The target is a DUF167 domain-containing protein from Ferroplasma sp., possibly one domain of it. The site spans several strands, nearby loops and part of a helix. The binder is a nanobody, numbered sequentially rather than by an antibody scheme.

Target: MANYINVHVHRGKSGISPGKEWYDVYTMEPFENNRANRDIINQLSKYFNIDYRSIEIARGPTSRKKVIKIND

Starting binder: QVQLQESGGGLVQAGGSLRLSCAASGGTSSIKRMAWFRQAPGKAREFAAGIIVSSGATDYEDSVKGRFTISRDNAKNTMYLQMNSLKPEDTAVYYCAATTGFGRRGYGSSDDFDYWGKGTQVTVSS

Modelled complex:
């Protein structure tokens, strides 16, 4: 069953802070295509201890506010 | 059907400590997140601490950070909340919550949690 989570991306030292409206995810990677997005997926993979291949950006690939789909 | 049972609440002096337990039973292999919420008289239920079952990652409401520690014994399907340096404003009913999903909005919405215990009263006297 697929799970969807709300992610708000920020520049900063790598880390995840689950907030009240979003999972706030911090990255030092450029917000250019794929670099920040790959880091965000890698961080979520570690945070939830799930295979990165089950994580995809369902909405907002070029936006700081994203919807992430987890196929668990 | 997952069932949750809290224990360990009680009356304690300010500056004291308590350890709450939440025993989970029934269908527990599907639980992905567990959390403690608390509700003071006349106030909304609010998040206190949470844990991701698969990774052990934890998070805390700012007002309890550094004083409360959430942990889980996977073999016993039991979550704990160690509460140190207790203050009168920590007085509340503490609820154990669990969900089989990762939660759309992190811990900030009780709507993301499917299963709830009955709660245990914690009273901190000055």
């Amino acid at each position: 069953m697929a799970n969807y989570i709300n992610v708000h991306v920020h520049r900063g030292k790598s880390g995840i802070s689950p907030g009240k409206e979003w999972y706030d995810v911090y990255t030092m990677e450029p917000f250019e295509n794929n670099r920040a997005n790959r880091d965000i997926i890698n961080q979520l993979s570690k945070y939830f201890n799930i295979d990165y291949r089950s994580i995809e950006i369902a909405r907002g690939p070029t936006s700081r506010k994203k919807v992430i789909k987890i196929n668990d | 059907q997952v069932q949750l049972q809290e224990s360990g609440g009680g009356l304690v002096q300010a500056g004291g400590s308590l350890r709450l337990s939440c025993a989970a039973s029934g269908g527990t292999s599907s639980i992905k997140r567990m959390a403690w919420f608390r509700q003071a008289p006349g106030k909304a239920r609010e998040f206190a601490a949470g844990i991701i079952v698969s990774s052990g990652a934890t998070d805390y409401e700012d007002s309890v950070k550094g004083r409360f520690t959430i942990s889980r014994d996977n073999a016993k399907n039991t979550m704990y909340l160690q509460m140190n340096s207790l203050k009168p404003e920590d007085t509340a009913v503490y609820y154990c919550a669990a969900t089989t999903g990762f939660g759309r909005r992190g811990y900030g919405s009780s709507d993301d949690f499917d299963y709830w215990g009955k709660g245990t009263q914690v009273t901190v006297s000055s």

Every structure and binding effect here comes from computational modelling, not measurement. Each candidate is built from and compared with the reference, the best design so far.

## Candidate 1

How does predicted affinity change with R33L in CDR1 and G103N in CDR3?

Prediction: It falls. Both positions only graze target Y23, before and after, but binder F102 loses its backbone hydrogen bond to that residue. Replacing the flexible glycine may strain the loop. The reference stays.

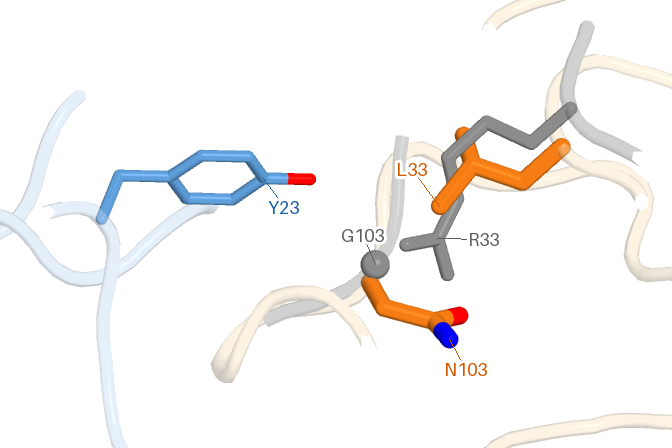
G103N and R33L near target Y23, with old side chains gray, new ones orange and target residues blue. Throughout, dashed lines are the polar contacts of just the one model drawn; the description keeps to bonds found in a majority of the models.

## Candidate 2

Do the CDR3 edits R105Y and G108R make a better binder?

Prediction: No, a poorer one. Binder R105 packs against target E21, a favorable charge pairing, whereas the tyrosine only brushes K20 and E21. R108 hardly reaches target G19, so little offsets the loss. Neither edit is kept.

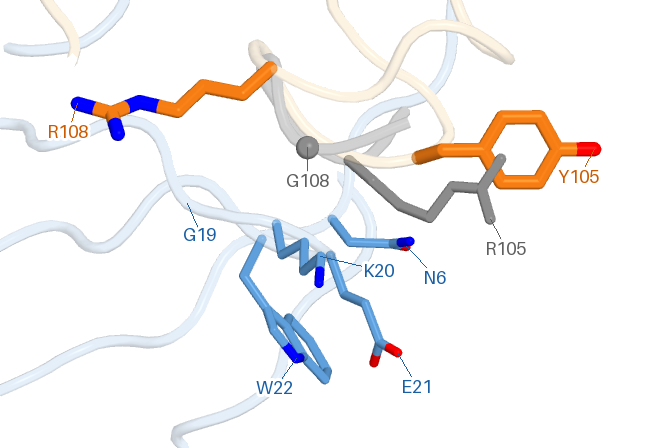
R105Y and G108R beside target G19, K20, E21 and W22.

## Candidate 3

Can S54N in CDR2 and F102Y in CDR3 be ordered without fear of losing binding?

Prediction: Yes, binding should improve. Y102 keeps the phenylalanine's packing against target N3, F48, I70 and D72, adds I50, and hydrogen-bonds to D72. A ring with a polar tip plausibly suits this greasy patch with an acidic rim. Position 54 trades a hydrogen bond to the backbone of target F48 for one to that of N49. Both edits enter the reference.

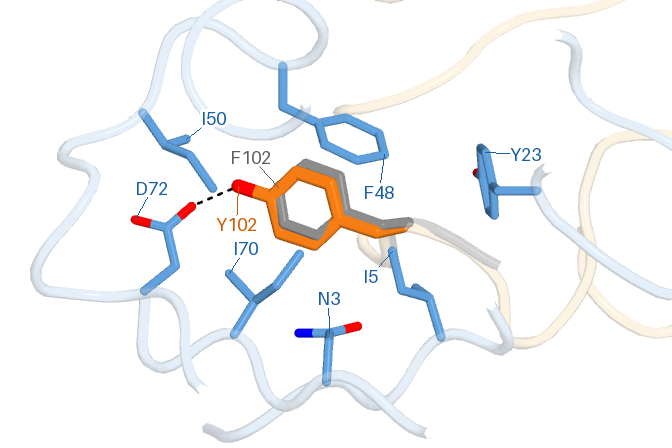
F102Y among target N3, F48, I50, I70 and D72.

## Candidate 4

What happens to predicted affinity with R104M and R105E?

Prediction: It falls sharply. M104 packs on target Y4 and still bonds to N6. E105 swaps packing on target E21 for a backbone hydrogen bond, placing like charges close together. Binder R33 and D59 also lose the reference's hydrogen bonds to target Y23 and Y47, suggesting a wider shift. The pair is discarded.

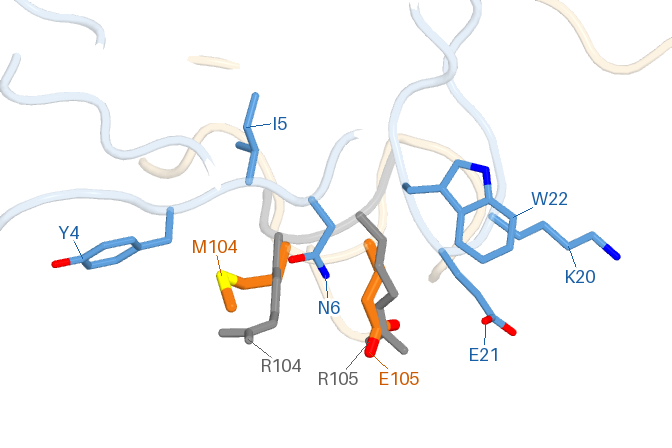
R104M and R105E near target Y4, N6 and E21.

## Candidate 5

Does a version with I52V in CDR2 and G101T in CDR3 beat the reference?

Prediction: No, they are on par. Valine, branched like isoleucine, preserves the packing on target Y47 and F48. T101 rests against target N3, which glycine only skims, without evident benefit. The reference stands.

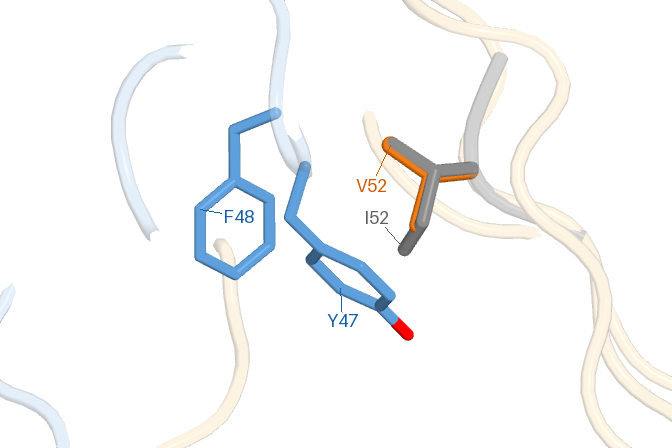
I52V against target Y47 and F48.

## Candidate 6

Is it safe to order I52L with R105S?

Prediction: No, binding likely drops steeply. L52 still packs on target Y47 and F48, while S105 touches E21 and W22 and bonds to the K20 backbone. However, binder Y107 slides from target P18 toward G19 and K20, and the R33 and D59 hydrogen bonds vanish as in candidate 4. That rearrangement may outweigh the new contacts. Neither edit survives.

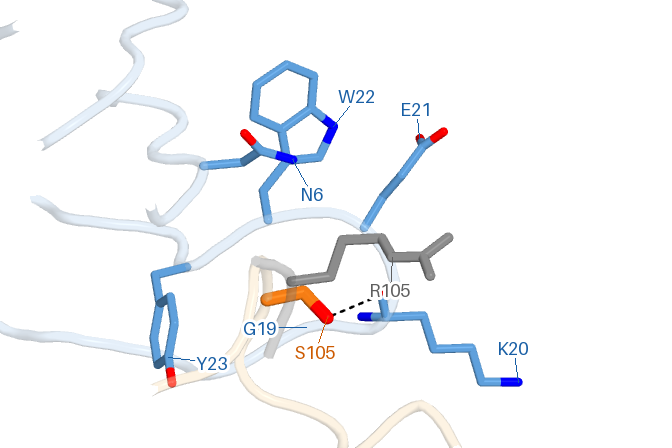
R105S beside target K20, E21 and W22.

## Candidate 7

How does predicted affinity respond to R33I and R105Y?

Prediction: It rises. I33 gives up arginine's hydrogen bond to target Y23, but Y105 packs on E21 and pairs its backbone with E21 and W22. Binder Y107 gains packing on target Y23 and a hydrogen bond to Y47. The same tyrosine lacks that backbone pairing in candidate 2, so its surroundings seem to matter. Both edits carry forward.

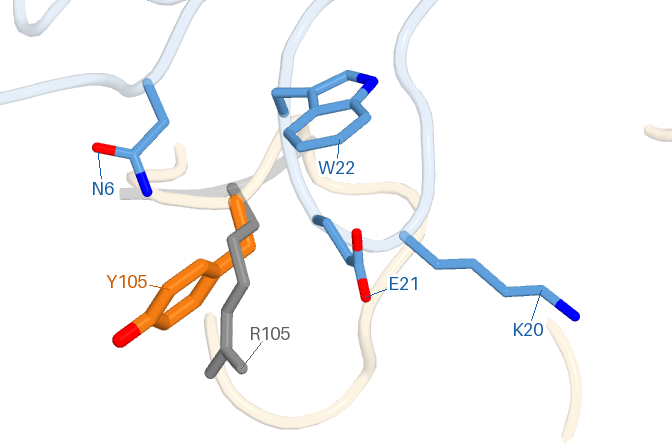
R105Y alongside target K20, E21 and W22.

## Candidate 8

Is the binder better with I52Q and Y102V?

Prediction: No, it is far poorer, and the model cannot place it reliably. Polar glutamine replaces a hydrophobic contact with target Y47 and F48, while valine lacks the ring that spans F48, I50 and I70. Either could be responsible. The reference stays.

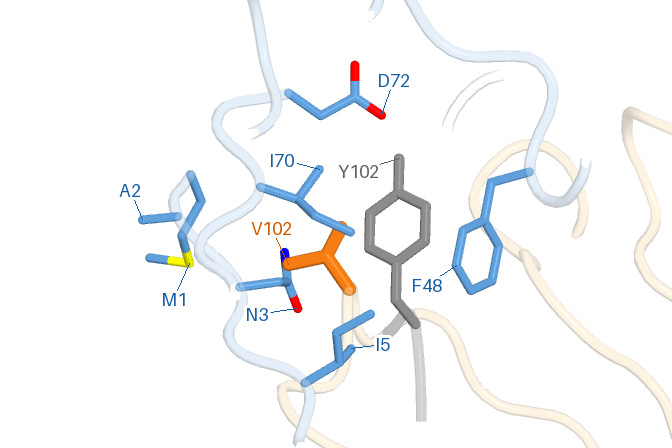
Y102V, laid onto the earlier design's pose, near target N3, F48, I70 and D72.

## Candidate 9

Can Y105N and Y107N be ordered without sacrificing binding?

Prediction: Yes, binding should hold steady. N105 retains the backbone pairing with target E21 and W22 and adds a hydrogen bond to N6. N107 leaves target P18 but keeps its contacts with Y23 and Y47. Neither ring appears essential, but the reference is unchanged.

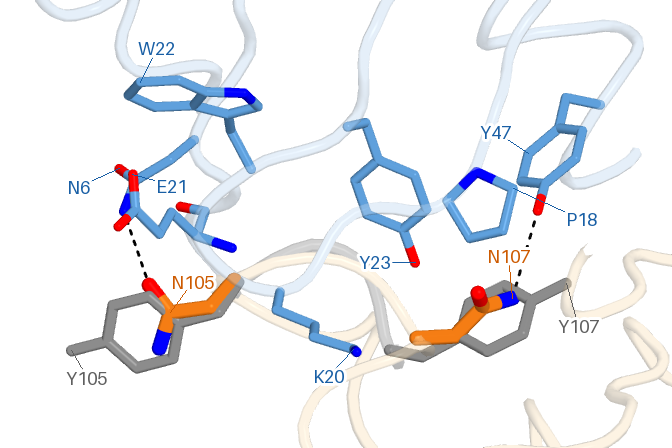
Y105N and Y107N among target N6, E21, W22, Y23 and Y47.

## Candidate 10

What do Y102L and G103Y do to predicted affinity?

Prediction: It plunges, and no dependable binding arrangement emerges. Leucine cannot reproduce tyrosine's hydrogen bond to target D72, and a bulky residue at 103 may crowd I5 and Y23, which glycine only brushes. Both edits are dropped.

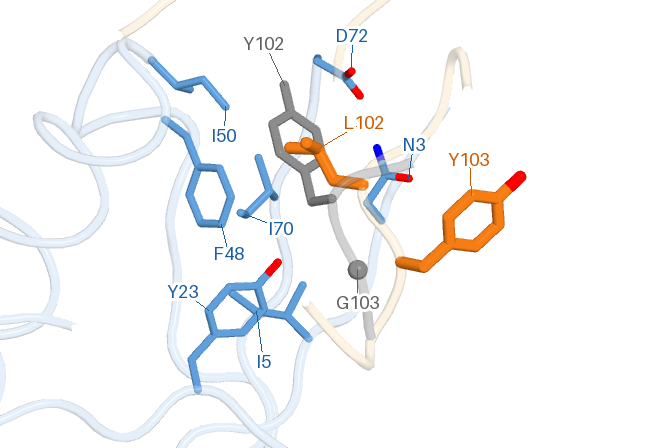
Y102L and G103Y near target I5, Y23, F48 and D72.

## Candidate 11

Does S55T in CDR2, together with Y102E, give a better binder?

Prediction: No, a much poorer one, with its position on the target uncertain. Glutamate would put a negative charge beside the target's hydrophobic patch and acidic D72. Threonine adds a branch where serine bonds to the backbone of target Y47. The reference remains.

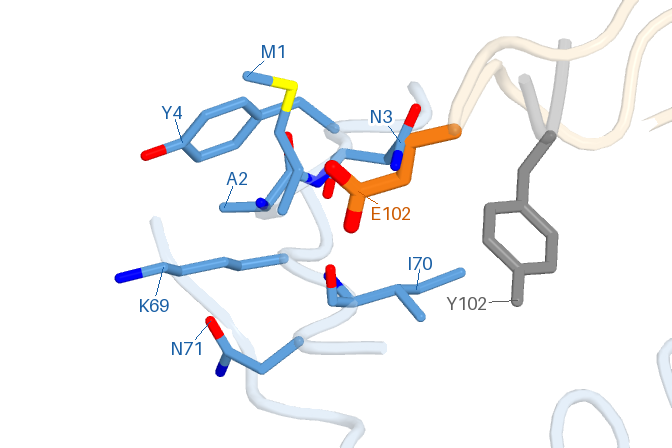
Y102E, laid onto the earlier design's pose, near target N3, Y4 and I70.

## Candidate 12

Would ordering I52L with Y107F preserve binding?

Prediction: No, binding likely drops. L52 keeps isoleucine's partners. F107 stays on target P18 but loses Y23 and, lacking a hydroxyl, the bond to Y47. Binder Y105 also loses its backbone pairing with target E21 and W22, which may be the greater cost. Neither edit is kept.

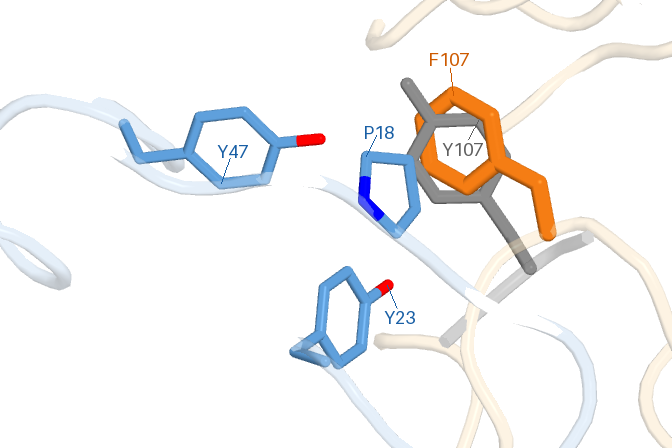
Y107F near target P18, Y23 and Y47.

## Candidate 13

Where does predicted affinity go with S55I and Y107N?

Prediction: It falls sharply, with no trustworthy placement on the target. Y107N is tolerated in candidate 9, albeit alongside Y105N, so suspicion rests on S55I. It replaces serine's small hydrogen-bonding group with hydrophobic bulk beside target Y47 and F48. The reference stands.

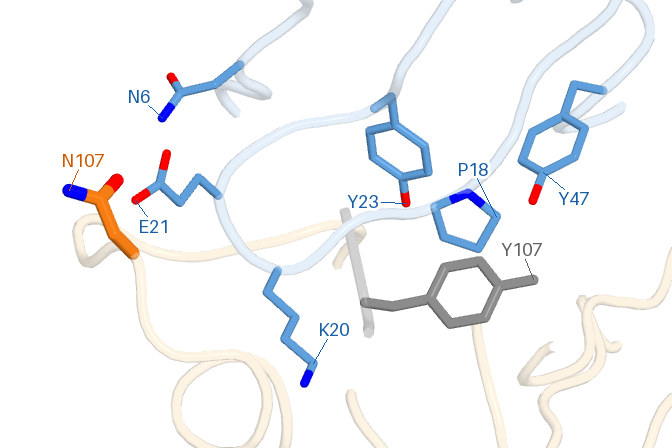
Y107N, laid onto the earlier design's pose, near target P18, Y23 and Y47.

## Candidate 14

Do A57S in CDR2 and Y102W outperform the reference?

Prediction: No, they are level with it. Tryptophan reproduces tyrosine's packing and its hydrogen bond to target D72, consistent with a preference for an aromatic donor. S57 keeps alanine's contact with target Y47 and adds a bond to its backbone. The reference is retained.

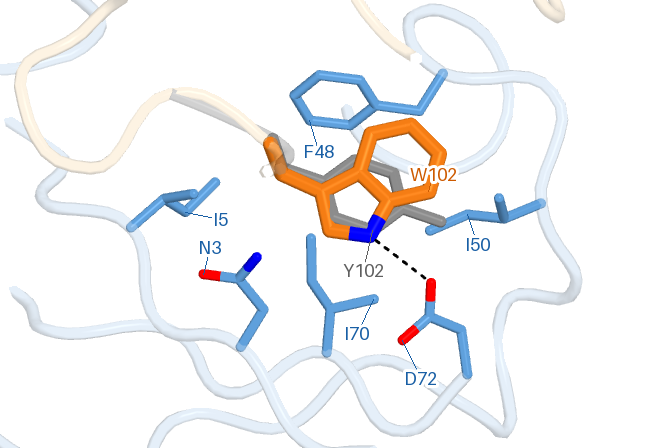
Y102W among target F48, I50, I70 and D72.

## Candidate 15

Can R104L and Y107L be ordered without weakening binding?

Prediction: No, binding probably declines. L104 extends arginine's packing from target Y4 to I5 and N6. L107, like F107 earlier, holds P18 but loses Y23 and Y47, which may outweigh that gain. Both edits are discarded.

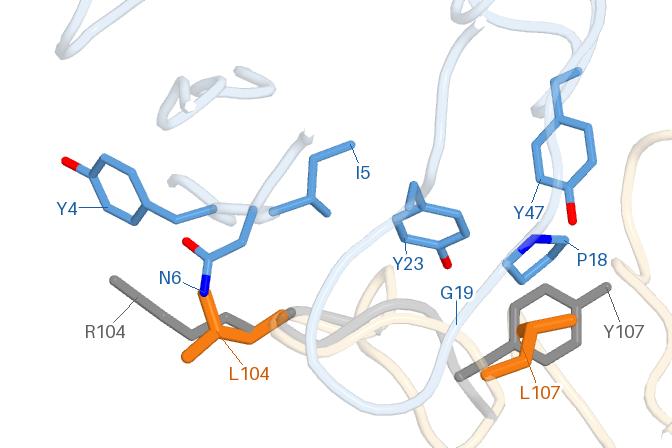
R104L and Y107L near target Y4, N6, P18 and Y23.

## Candidate 16

How does predicted affinity shift with R104T and G108R?

Prediction: It rises. T104 replaces packing on target Y4 with a hydrogen bond to its backbone, and stays paired with N6. R108 keeps glycine's backbone bond to target G19 and adds packing along P18, G19 and K20. Its fit is closer than in candidate 2, perhaps because the loop now sits differently. Binder Y107 loses its bond to target Y47, so that bond seems dispensable. Both edits are adopted.

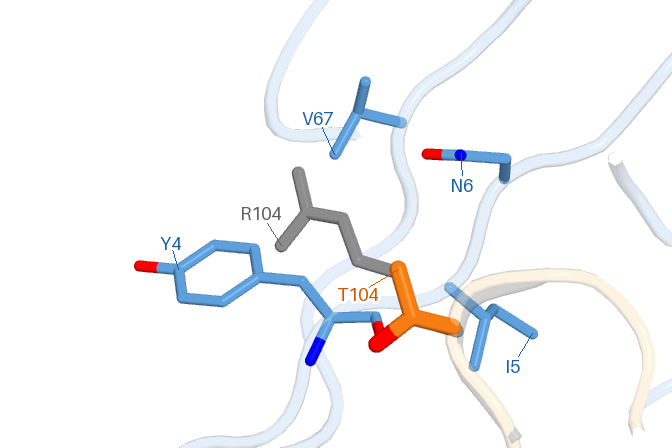
R104T beside target Y4, I5 and N6.

## The resulting design

Candidate 16 is the best overall, carrying R33I, S54N, F102Y, R104T, R105Y and G108R. It is predicted to bind far better than the start, with a confidently modelled interface.

Final binder: QVQLQESGGGLVQAGGSLRLSCAASGGTSSIKIMAWFRQAPGKAREFAAGIIVNSGATDYEDSVKGRFTISRDNAKNTMYLQMNSLKPEDTAVYYCAATTGYGTYGYRSSDDFDYWGKGTQVTVSS

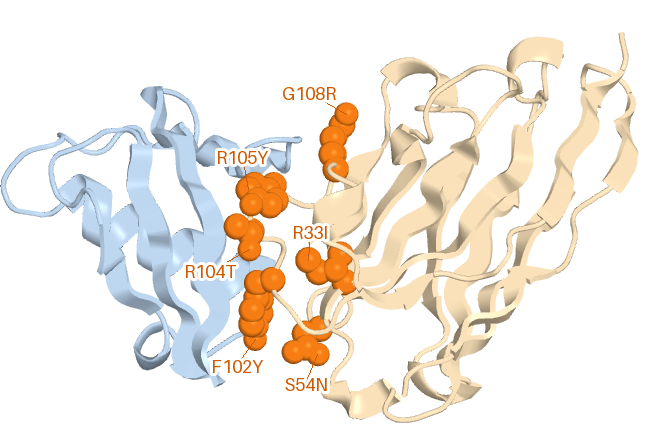
The whole final complex, with the target pale blue, the binder pale orange and side chains that differ from the start as orange spheres.

## What this target wants

The predictions favor tyrosine or tryptophan at binder position 102, covering target F48, I50 and I70 while hydrogen-bonding to D72. Every candidate with valine, leucine or glutamate there fares far worse, though each also carries another edit.

The rest of CDR3 appears to depend on backbone pairing with target N6, G19, E21 and W22. The favored arrangement has glycine at 103, a small hydrogen-bonding threonine at 104, tyrosine at 105 and 107, and a long arginine at 108. Asparagines at 105 and 107 are tolerated together.

In CDR2, the predictions favor isoleucine or valine at 52 against target Y47 and F48, with polar N54 and small S55 beside N49 and Y47. They argue against larger residues at 55 or 103, serine or glutamate at 105, and purely hydrophobic ones at 107. Because all edits come in pairs, these preferences remain inferences.